Nanobody design against a Puccinia coronata hydrophobin

The target is a hydrophobin from Puccinia coronata f. sp. avenae.

Target sequence: MQSSSFIALVALLLIQSQVAYSTFLCNDQSKIKSTVGYCMRKINTSDYIYKELRVWKKLGVEMIVMEANKAAPDLSGYTCPDTFLIVNRPVERRVCCQLPKSRATDGILMGYTETQIFQNCYARGT

Starting nanobody, numbered sequentially along the chain: QVQLQESGGGLVQPGGSLRLSCAASGRLPKYYRMSWFRQAPGKEREFVAVAGWGEANSFYADSVQGRFTVSRDDAKNTVYLQMNSLKPEDTAVYYCAIEEWTWEDSEYKYWGQGTQVTVSS

The predicted pose of the binder on its target:
Amino acid sequence: MQSSSFIALVALLLIQSQVAYSTFLCNDQSKIKSTVGYCMRKINTSDYIYKELRVWKKLGVEMIVMEANKAAPDLSGYTCPDTFLIVNRPVERRVCCQLPKSRATDGILMGYTETQIFQNCYARGT
Amino acid sequence: QVQLQESGGGLVQPGGSLRLSCAASGRLPKYYRMSWFRQAPGKEREFVAVAGWGEANSFYADSVQGRFTVSRDDAKNTVYLQMNSLKPEDTAVYYCAIEEWTWEDSEYKYWGQGTQVTVSS
């Protein structure tokens, strides 16, 4: 009981510390209704070494986006882990969105214009 | 900086209508949304409506859904709130606010001075 309670308390404190640093919610009732968490970064000239992303350039893609992970079972919300890489570069932004189907997809990655992001999302920081 | 001026408030009977306007001036951000909030005496300020990018993307608090309509005139940087079927519970100071998109956060950075709406018999 006591050792089990101590371990659980320490784990809870560690989880709460990680949540405060890396977890975000998509339930702001004063914003547009965008309830799904996403991780994203801007497309970069170095990305164009990949032919798939050169196609995305022709489609006007400016943002590379993926759905955020759900938080741990005892927590709600979304996370973009610090070790997440989008085409070998770090995630830059966390957003809450209701995004239309992308014309530019490759596995879990989706391409959007900056305007599409601003129209359908609100930001949740880095 | 950015300045917001609300107008159109006043005294109206229950069931009546009012149209609020909010004009934005100054150096506006490239990307922003305009919203309405209200605050009744002794209560916290509450969200009313946000004008989306295009009319289909507007969003309303449950308490005003179906009675209030938000719209915008991009050429004038002005947002409107058409308030129909007004109830005594709608009595409040109504504030216009700008939600500035930044990569840090989407925050309501600029606020107007407010316009009083009173719904009374």
């Amino acid at each position: 009981m006591q050792s089990s309670s101590f371990i659980a308390l320490v784990a809870l404190l560690l989880i709460q510390s990680q949540v405060a640093y890396s977890t975000f919610l998509c339930n702001d009732q004063s914003k547009i209704k965008s309830t799904v968490g996403y991780c994203m970064r801007k497309i970069n000239t170095s990305d164009y070494i990949y032919k798939e992303l050169r196609v995305w350039k022709k489609l006007g893609v400016e943002m590379i986006v993926m759905e955020a992970n759900k938080a741990a079972p005892d927590l709600s919300g979304y996370t973009c882990p610090d070790t997440f890489l989008i085409v070998n570069r770090p995630v830059e932004r966390r957003v809450c969105c209701q995004l239309p189907k992308s014309r530019a997809t490759d596995g879990i990655l989706m391409g959007y214009t900056e305007t599409q992001i601003f129209q359908n999302c609100y930001a949740r920081g880095t | 900086q950015v300045q917001l001026q609300e107008s159109g408030g006043g005294l109206v009977q229950p069931g009546g209508s009012l149209r609020l306007s909010c004009a934005a001036s100054g150096r506006l951000p490239k990307y922003y949304r305009m919203s309405w909030f209200r605050q009744a005496p002794g209560k916290e300020r509450e969200f009313v409506a946000v004008a989306g990018w295009g009319e289909a993307n507007s969003f309303y608090a449950d308490s005003v859904q179906g009675r209030f309509t938000v719209s915008r005139d991009d050429a004038k940087n002005t947002v409107y709130l058409q308030m129909n079927s007004l109830k005594p519970e709608d009595t409040a100071v109504y504030y216009c606010a700008i939600e500035e998109w930044t990569w840090e956060d989407s925050e309501y950075k600029y606020w107007g001075q407010g316009t009083q709406v009173t719904v009374s018999s």

All structures and outcomes here are computed predictions, and none comes from an assay.

Step 1 makes the nanobody swaps N57R and Y108F. N57 in CDR2 grazes target I32 and Q119, while Y108 in CDR3 lies against target S30 and K31 and hydrogen-bonds to the S30 backbone. The variant is superior by the score and becomes the incumbent, the best design so far. F108 keeps the packing without the bond, R57 brushes target Q98, and binder Y31 gains packing on target E114. Neither swap can be credited alone.

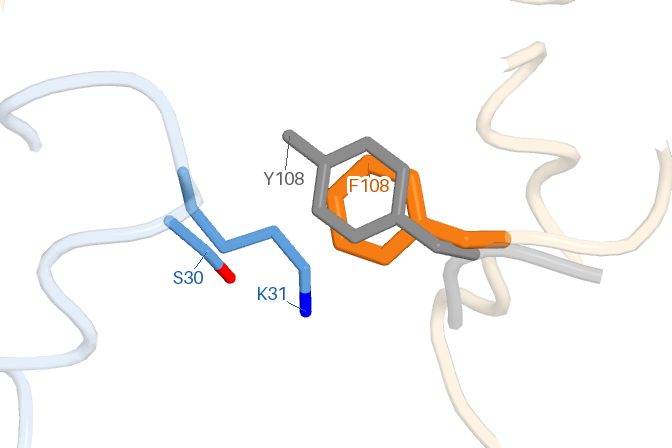
Y108F beside target S30 and K31, with the old side chain gray, the new one orange and target residues blue. The close-ups each come from a single predicted structure, whose polar contacts are dashed; some don't hold up in repeat predictions, and the text doesn't count them.

Step 2 tries K30R, W103F and E104R. K30 in CDR1 forms a salt bridge with target E114. In CDR3, W103 rests on target K42, M63 and R93, while E104 pairs with R93 and bonds backbone to backbone with target G125. The score is about level, so the incumbent stays. R30 has no lasting contact, and F103 and R104 only skim the target, which suggests the lost contacts are dispensable.

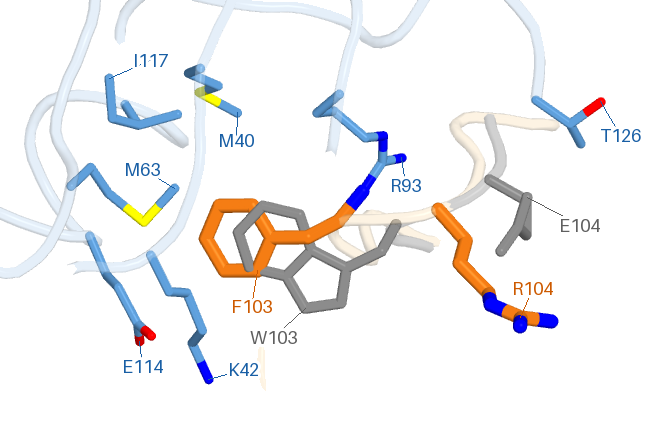
W103F and E104R with target residues including K42, M63 and R93.

Step 3 combines Y31D, R57K and F108E. Y31 in CDR1 hydrogen-bonds to target E114 and packs against it and F118, R57 grazes target Q98, and F108 covers target S30 and K31. This design is far inferior by the score, with no reliable binding pose. Two rings give way to acids, and D31 may be repelled by E114.

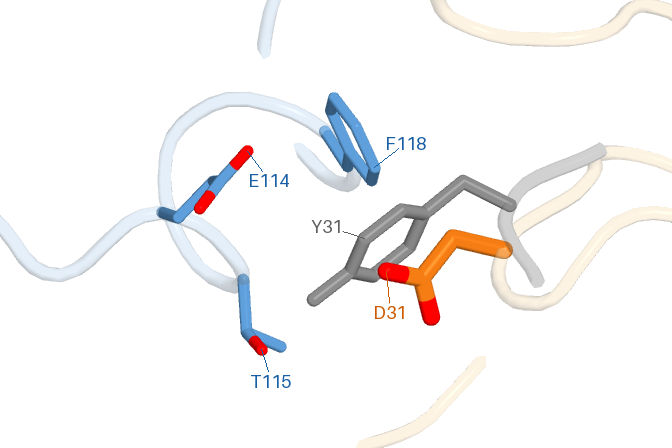
Y31D with target E114, T115 and F118.

Step 4 brings R33F, W101L and S106M. R33 in CDR1 leans on target I32 and hydrogen-bonds to the backbone of F118 and C121. In CDR3, W101 sits among target V95, I117, F118, C121, Y122 and A123, and S106 bonds to the A123 backbone. By the score the result is far inferior, and it cannot be placed with confidence. Phenylalanine cannot donate arginine's hydrogen bonds, and leucine probably underfills the hydrophobic site.

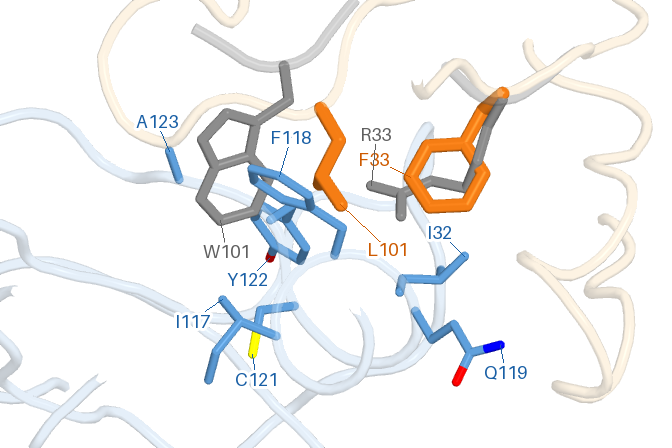
W101L and R33F laid onto the earlier design's pose, near target I32, I117, F118, C121 and Y122.

Step 5 makes Y31F, E99D and D105E. Y31 contacts target E114 and F118, while in CDR3 E99 lies against target K31 and D105 skims target A123, R124 and G125. The variant is far inferior by the score and has no dependable pose. These swaps are conservative, so the missing hydroxyl or the altered reach of the acids may matter, but the cause is unresolved.

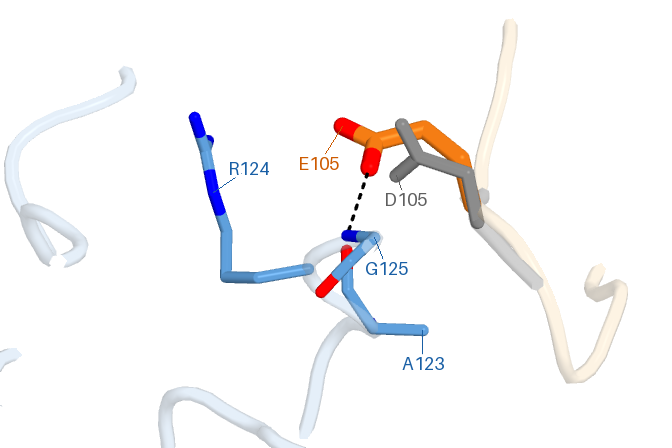
D105E near target A123, R124 and G125.

Step 6 tests F59H, E104D and S106E. F59 in CDR2 rests on target I32 and K33, E104 bonds to target R93 and G125, and S106 to the target A123 backbone. The score hardly moves, and the incumbent stands. H59 hydrogen-bonds to the backbone of target Q29 and K31, and R57 to target K33 and S34. These gains may offset losses elsewhere, as D104 only grazes R93, E106 makes no stable contact, and binder F37 and F108 lose their packing.

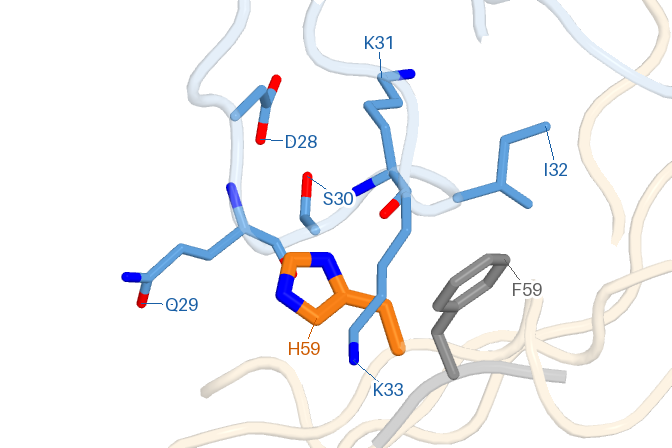
F59H beside target Q29, K31, I32 and K33.

Step 7 introduces Y31N, S106G and F108Y. Y31 lies on target E114 and F118, S106 bonds to target A123, and F108 covers target S30 and K31. The outcome is far inferior by the score, without a credible pose. The starting design already has Y108, so the lost ring at 31 or the more flexible glycine at 106 is the likelier cause.

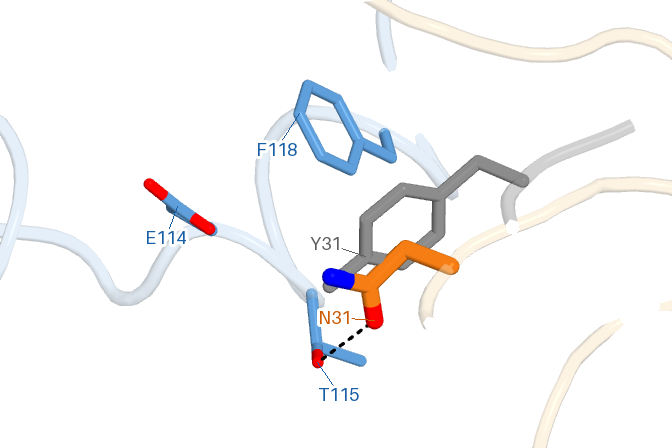
Y31N with target E114, T115 and F118.

Step 8 joins Y31D, F59Y and E104T. Y31 touches target E114 and F118, F59 touches target I32 and K33, and E104 bonds to target R93 and G125. It proves far inferior by the score, and no pose is trustworthy. Y31D is shared with step 3, which points toward position 31 without isolating it.

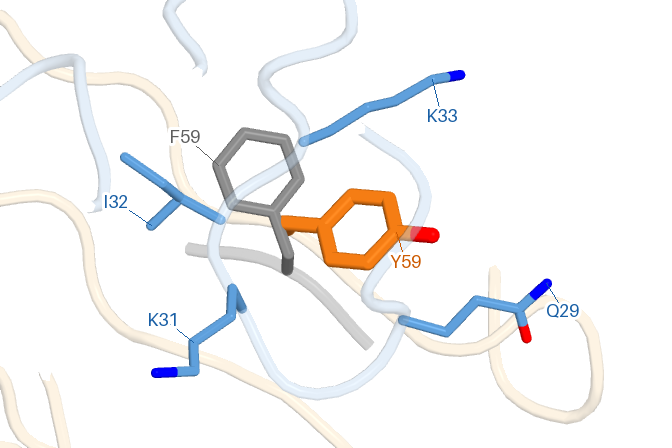
F59Y beside target Q29, K31, I32 and K33.

Step 9 makes A56G, E104R and F108Y. A56 in CDR2 packs against target Q119, E104 bonds to target R93 and G125, and F108 lies on target S30 and K31. This variant is superior by the score, and all three swaps carry forward. Y108 regains its bond to the S30 backbone, R104 keeps the G125 backbone bond without the salt bridge, and G56 just brushes Q119. The restored bond may help, but binder Y31 and W103 each lose a hydrogen bond, so the contacts do not fully explain the gain.

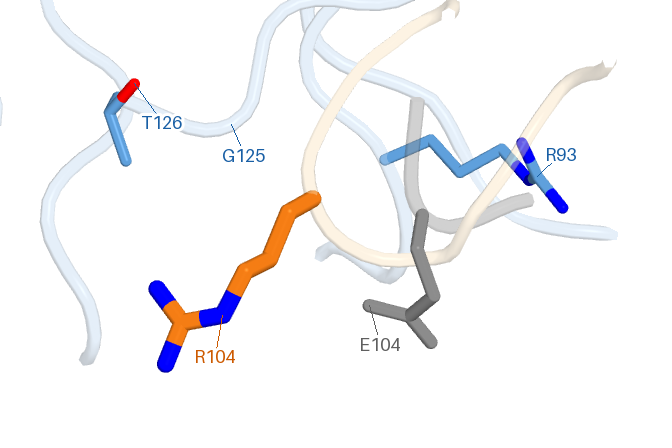
E104R with target R93, G125 and T126.

Step 10 applies W53Y, E100D and W103G. W53 in CDR2 rests on target F118, while E100 and W103 in CDR3 have no persistent contact in this incumbent. Superior by the score, the variant takes over. Y53 keeps the F118 packing and bonds through its backbone to target Q119. The backbones of G103 and W101 now bond to target R93, and Y31 reaches target T115. Shedding an idle, bulky side chain may let CDR3 settle closer, though no swap is tested alone.

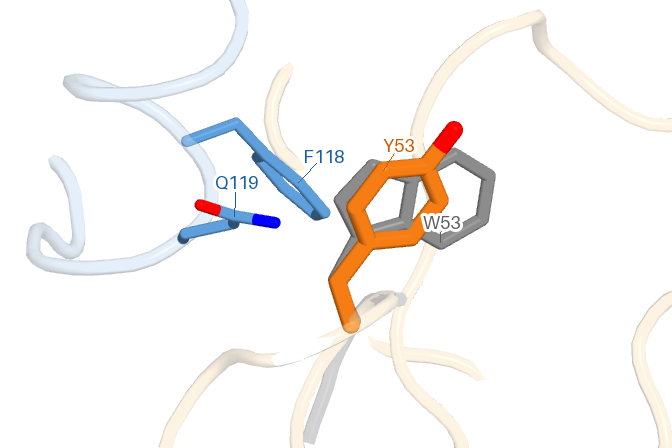
W53Y beside target F118 and Q119.

Step 11 tries Y53W, R57N and D105E. Y53 contacts target F118 and Q119. R57 now hydrogen-bonds to target S34, Q98 and the K33 backbone, and D105 lies on target R124 and bonds to the G125 backbone. The score marks this design as inferior. W53 keeps the same contacts and E105 adds a salt bridge to R124, but N57 only grazes target I32, and S106 loses its hold on target K31. Those losses probably outweigh the new charge pair.

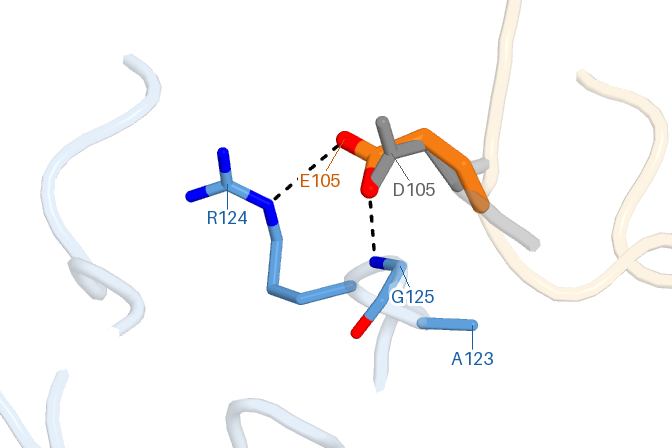
D105E with target A123, R124 and G125.

Step 12 pairs Y31W with R57H. Y31 packs against target E114, T115 and F118 and hydrogen-bonds to T115, while R57 bonds to target K33, S34 and Q98. The pair is inferior by the score. W31 retains the packing and bonds to E114 instead, while H57, probably too short, merely skims target I32. Binder D105 and S106 also lose bonds to target G125 and K31, so the cost may be spread across loops.

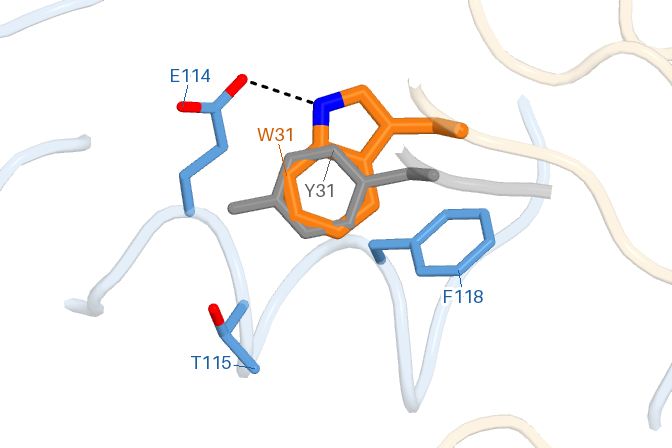
Y31W with target E114, T115 and F118.

Step 13 makes V50I, R57K and F59Y, all in CDR2. V50 touches target I32, R57 bonds to target K33, S34 and Q98, and F59 covers target Q29, I32 and K33. The variant is roughly even by the score and is not kept. I50 extends to target K31, Y59 stays on I32 and K33, and K57 loses the arginine's bonds. Those bonds therefore seem helpful at most, and the added packing at 50 may compensate.

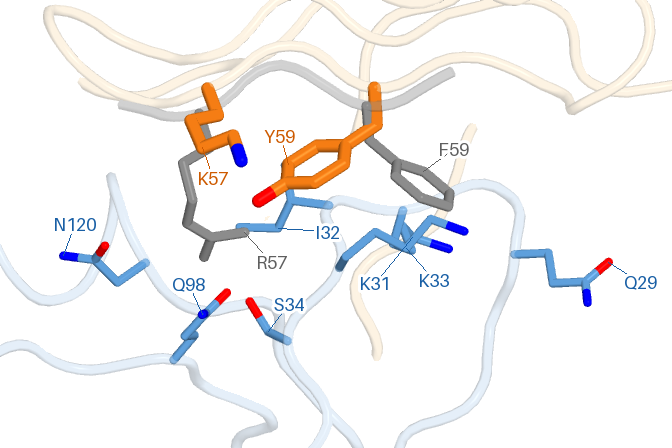
F59Y and R57K with target residues including I32, K33, S34 and Q98.

Step 14 combines V50F, R104Y and D105R. V50 touches target I32, R104 bonds backbone to backbone with target G125, and D105 contacts target R124 and G125. By the score it is far inferior, with no convincing pose. Phenylalanine may crowd I32, and R105 would put a positive charge beside R124.

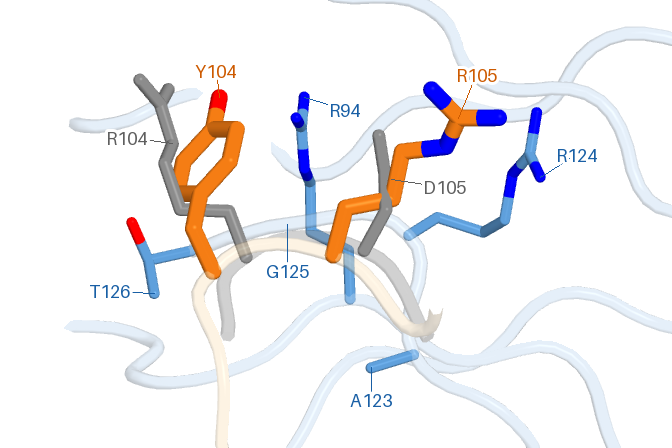
R104Y and D105R near target R124, G125 and T126.

Step 15 tests Y31F, T102S and S106D. Y31 contacts target E114, T115 and F118, T102 in CDR3 has no regular partner, and S106 hydrogen-bonds to target K31 and A123. The result is inferior by the score. F31 loses T115, and S102 brushes target R93. D106 keeps the K31 bond but trades A123 for target R124 and G125, while R104 and D105 lose their G125 bonds. The missing hydroxyl at 31 and the rearranged CDR3 contacts may both contribute.

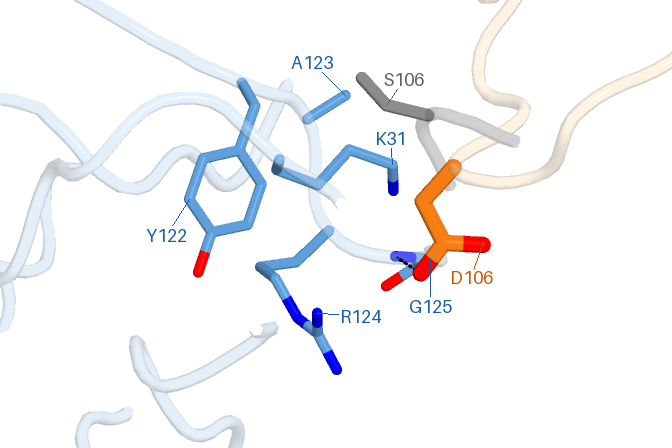
S106D with target K31, A123, R124 and G125.

Step 16 makes Y53S and F59N. Y53 contacts target F118 and Q119, and F59 covers target Q29, I32 and K33. The score is essentially unchanged, so the incumbent remains. S53 still touches F118, and N59 replaces packing with hydrogen bonds to the backbone of target Q29 and K31. Neither position appears to require a ring.

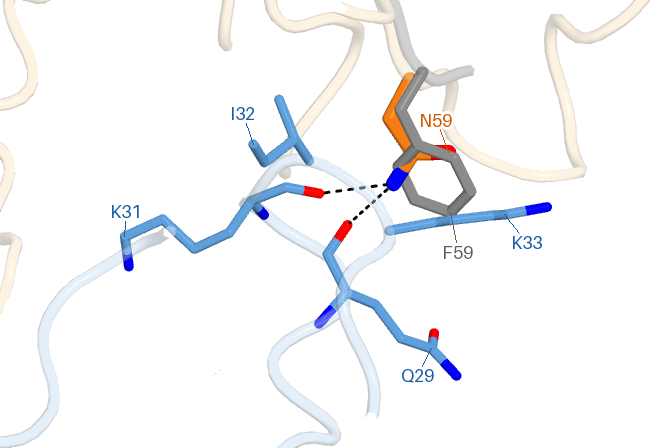
F59N beside target Q29, K31, I32 and K33.

The best design is the one from step 10, carrying W53Y, A56G, N57R, E100D, W103G and E104R. It is far superior to the start by the score, and its predicted interface is moderately confident.

Final sequence: QVQLQESGGGLVQPGGSLRLSCAASGRLPKYYRMSWFRQAPGKEREFVAVAGYGEGRSFYADSVQGRFTVSRDDAKNTVYLQMNSLKPEDTAVYYCAIEDWTGRDSEYKYWGQGTQVTVSS

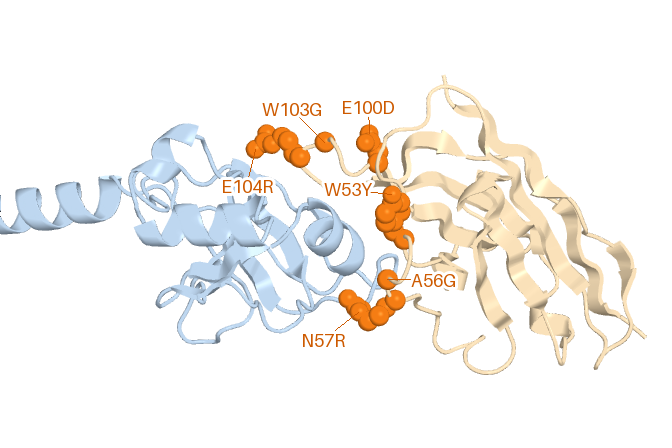
The final complex, with the target pale blue, the binder pale orange and side chains that differ from the start as orange spheres.

The predictions favor a binder that engages both the target's S30 to S34 loop and its E114 to G125 stretch. They favor a large aromatic, W101, against target I117, F118, C121 and Y122, with R33 donating hydrogen bonds to the backbone there, although these two are only ever swapped together. Tyrosine is preferred at 31, beside target E114, T115 and F118, since every variant replacing it is inferior, always alongside other swaps.

At the target loop, the predictions favor an aromatic at 108, valine or isoleucine at 50 and, less strictly, arginine at 57, with framework F37 and F47 resting on target S30. In CDR3 they favor glycine at 103, aspartate at 105 and serine at 106, in a loop bonded to target R93, A123 and G125. Binder positions 53 and 59 tolerate smaller polar residues. The likely things to avoid are an acid at 31 or 108, a smaller side chain at 101, a bulky ring at 50 and a positive charge at 105.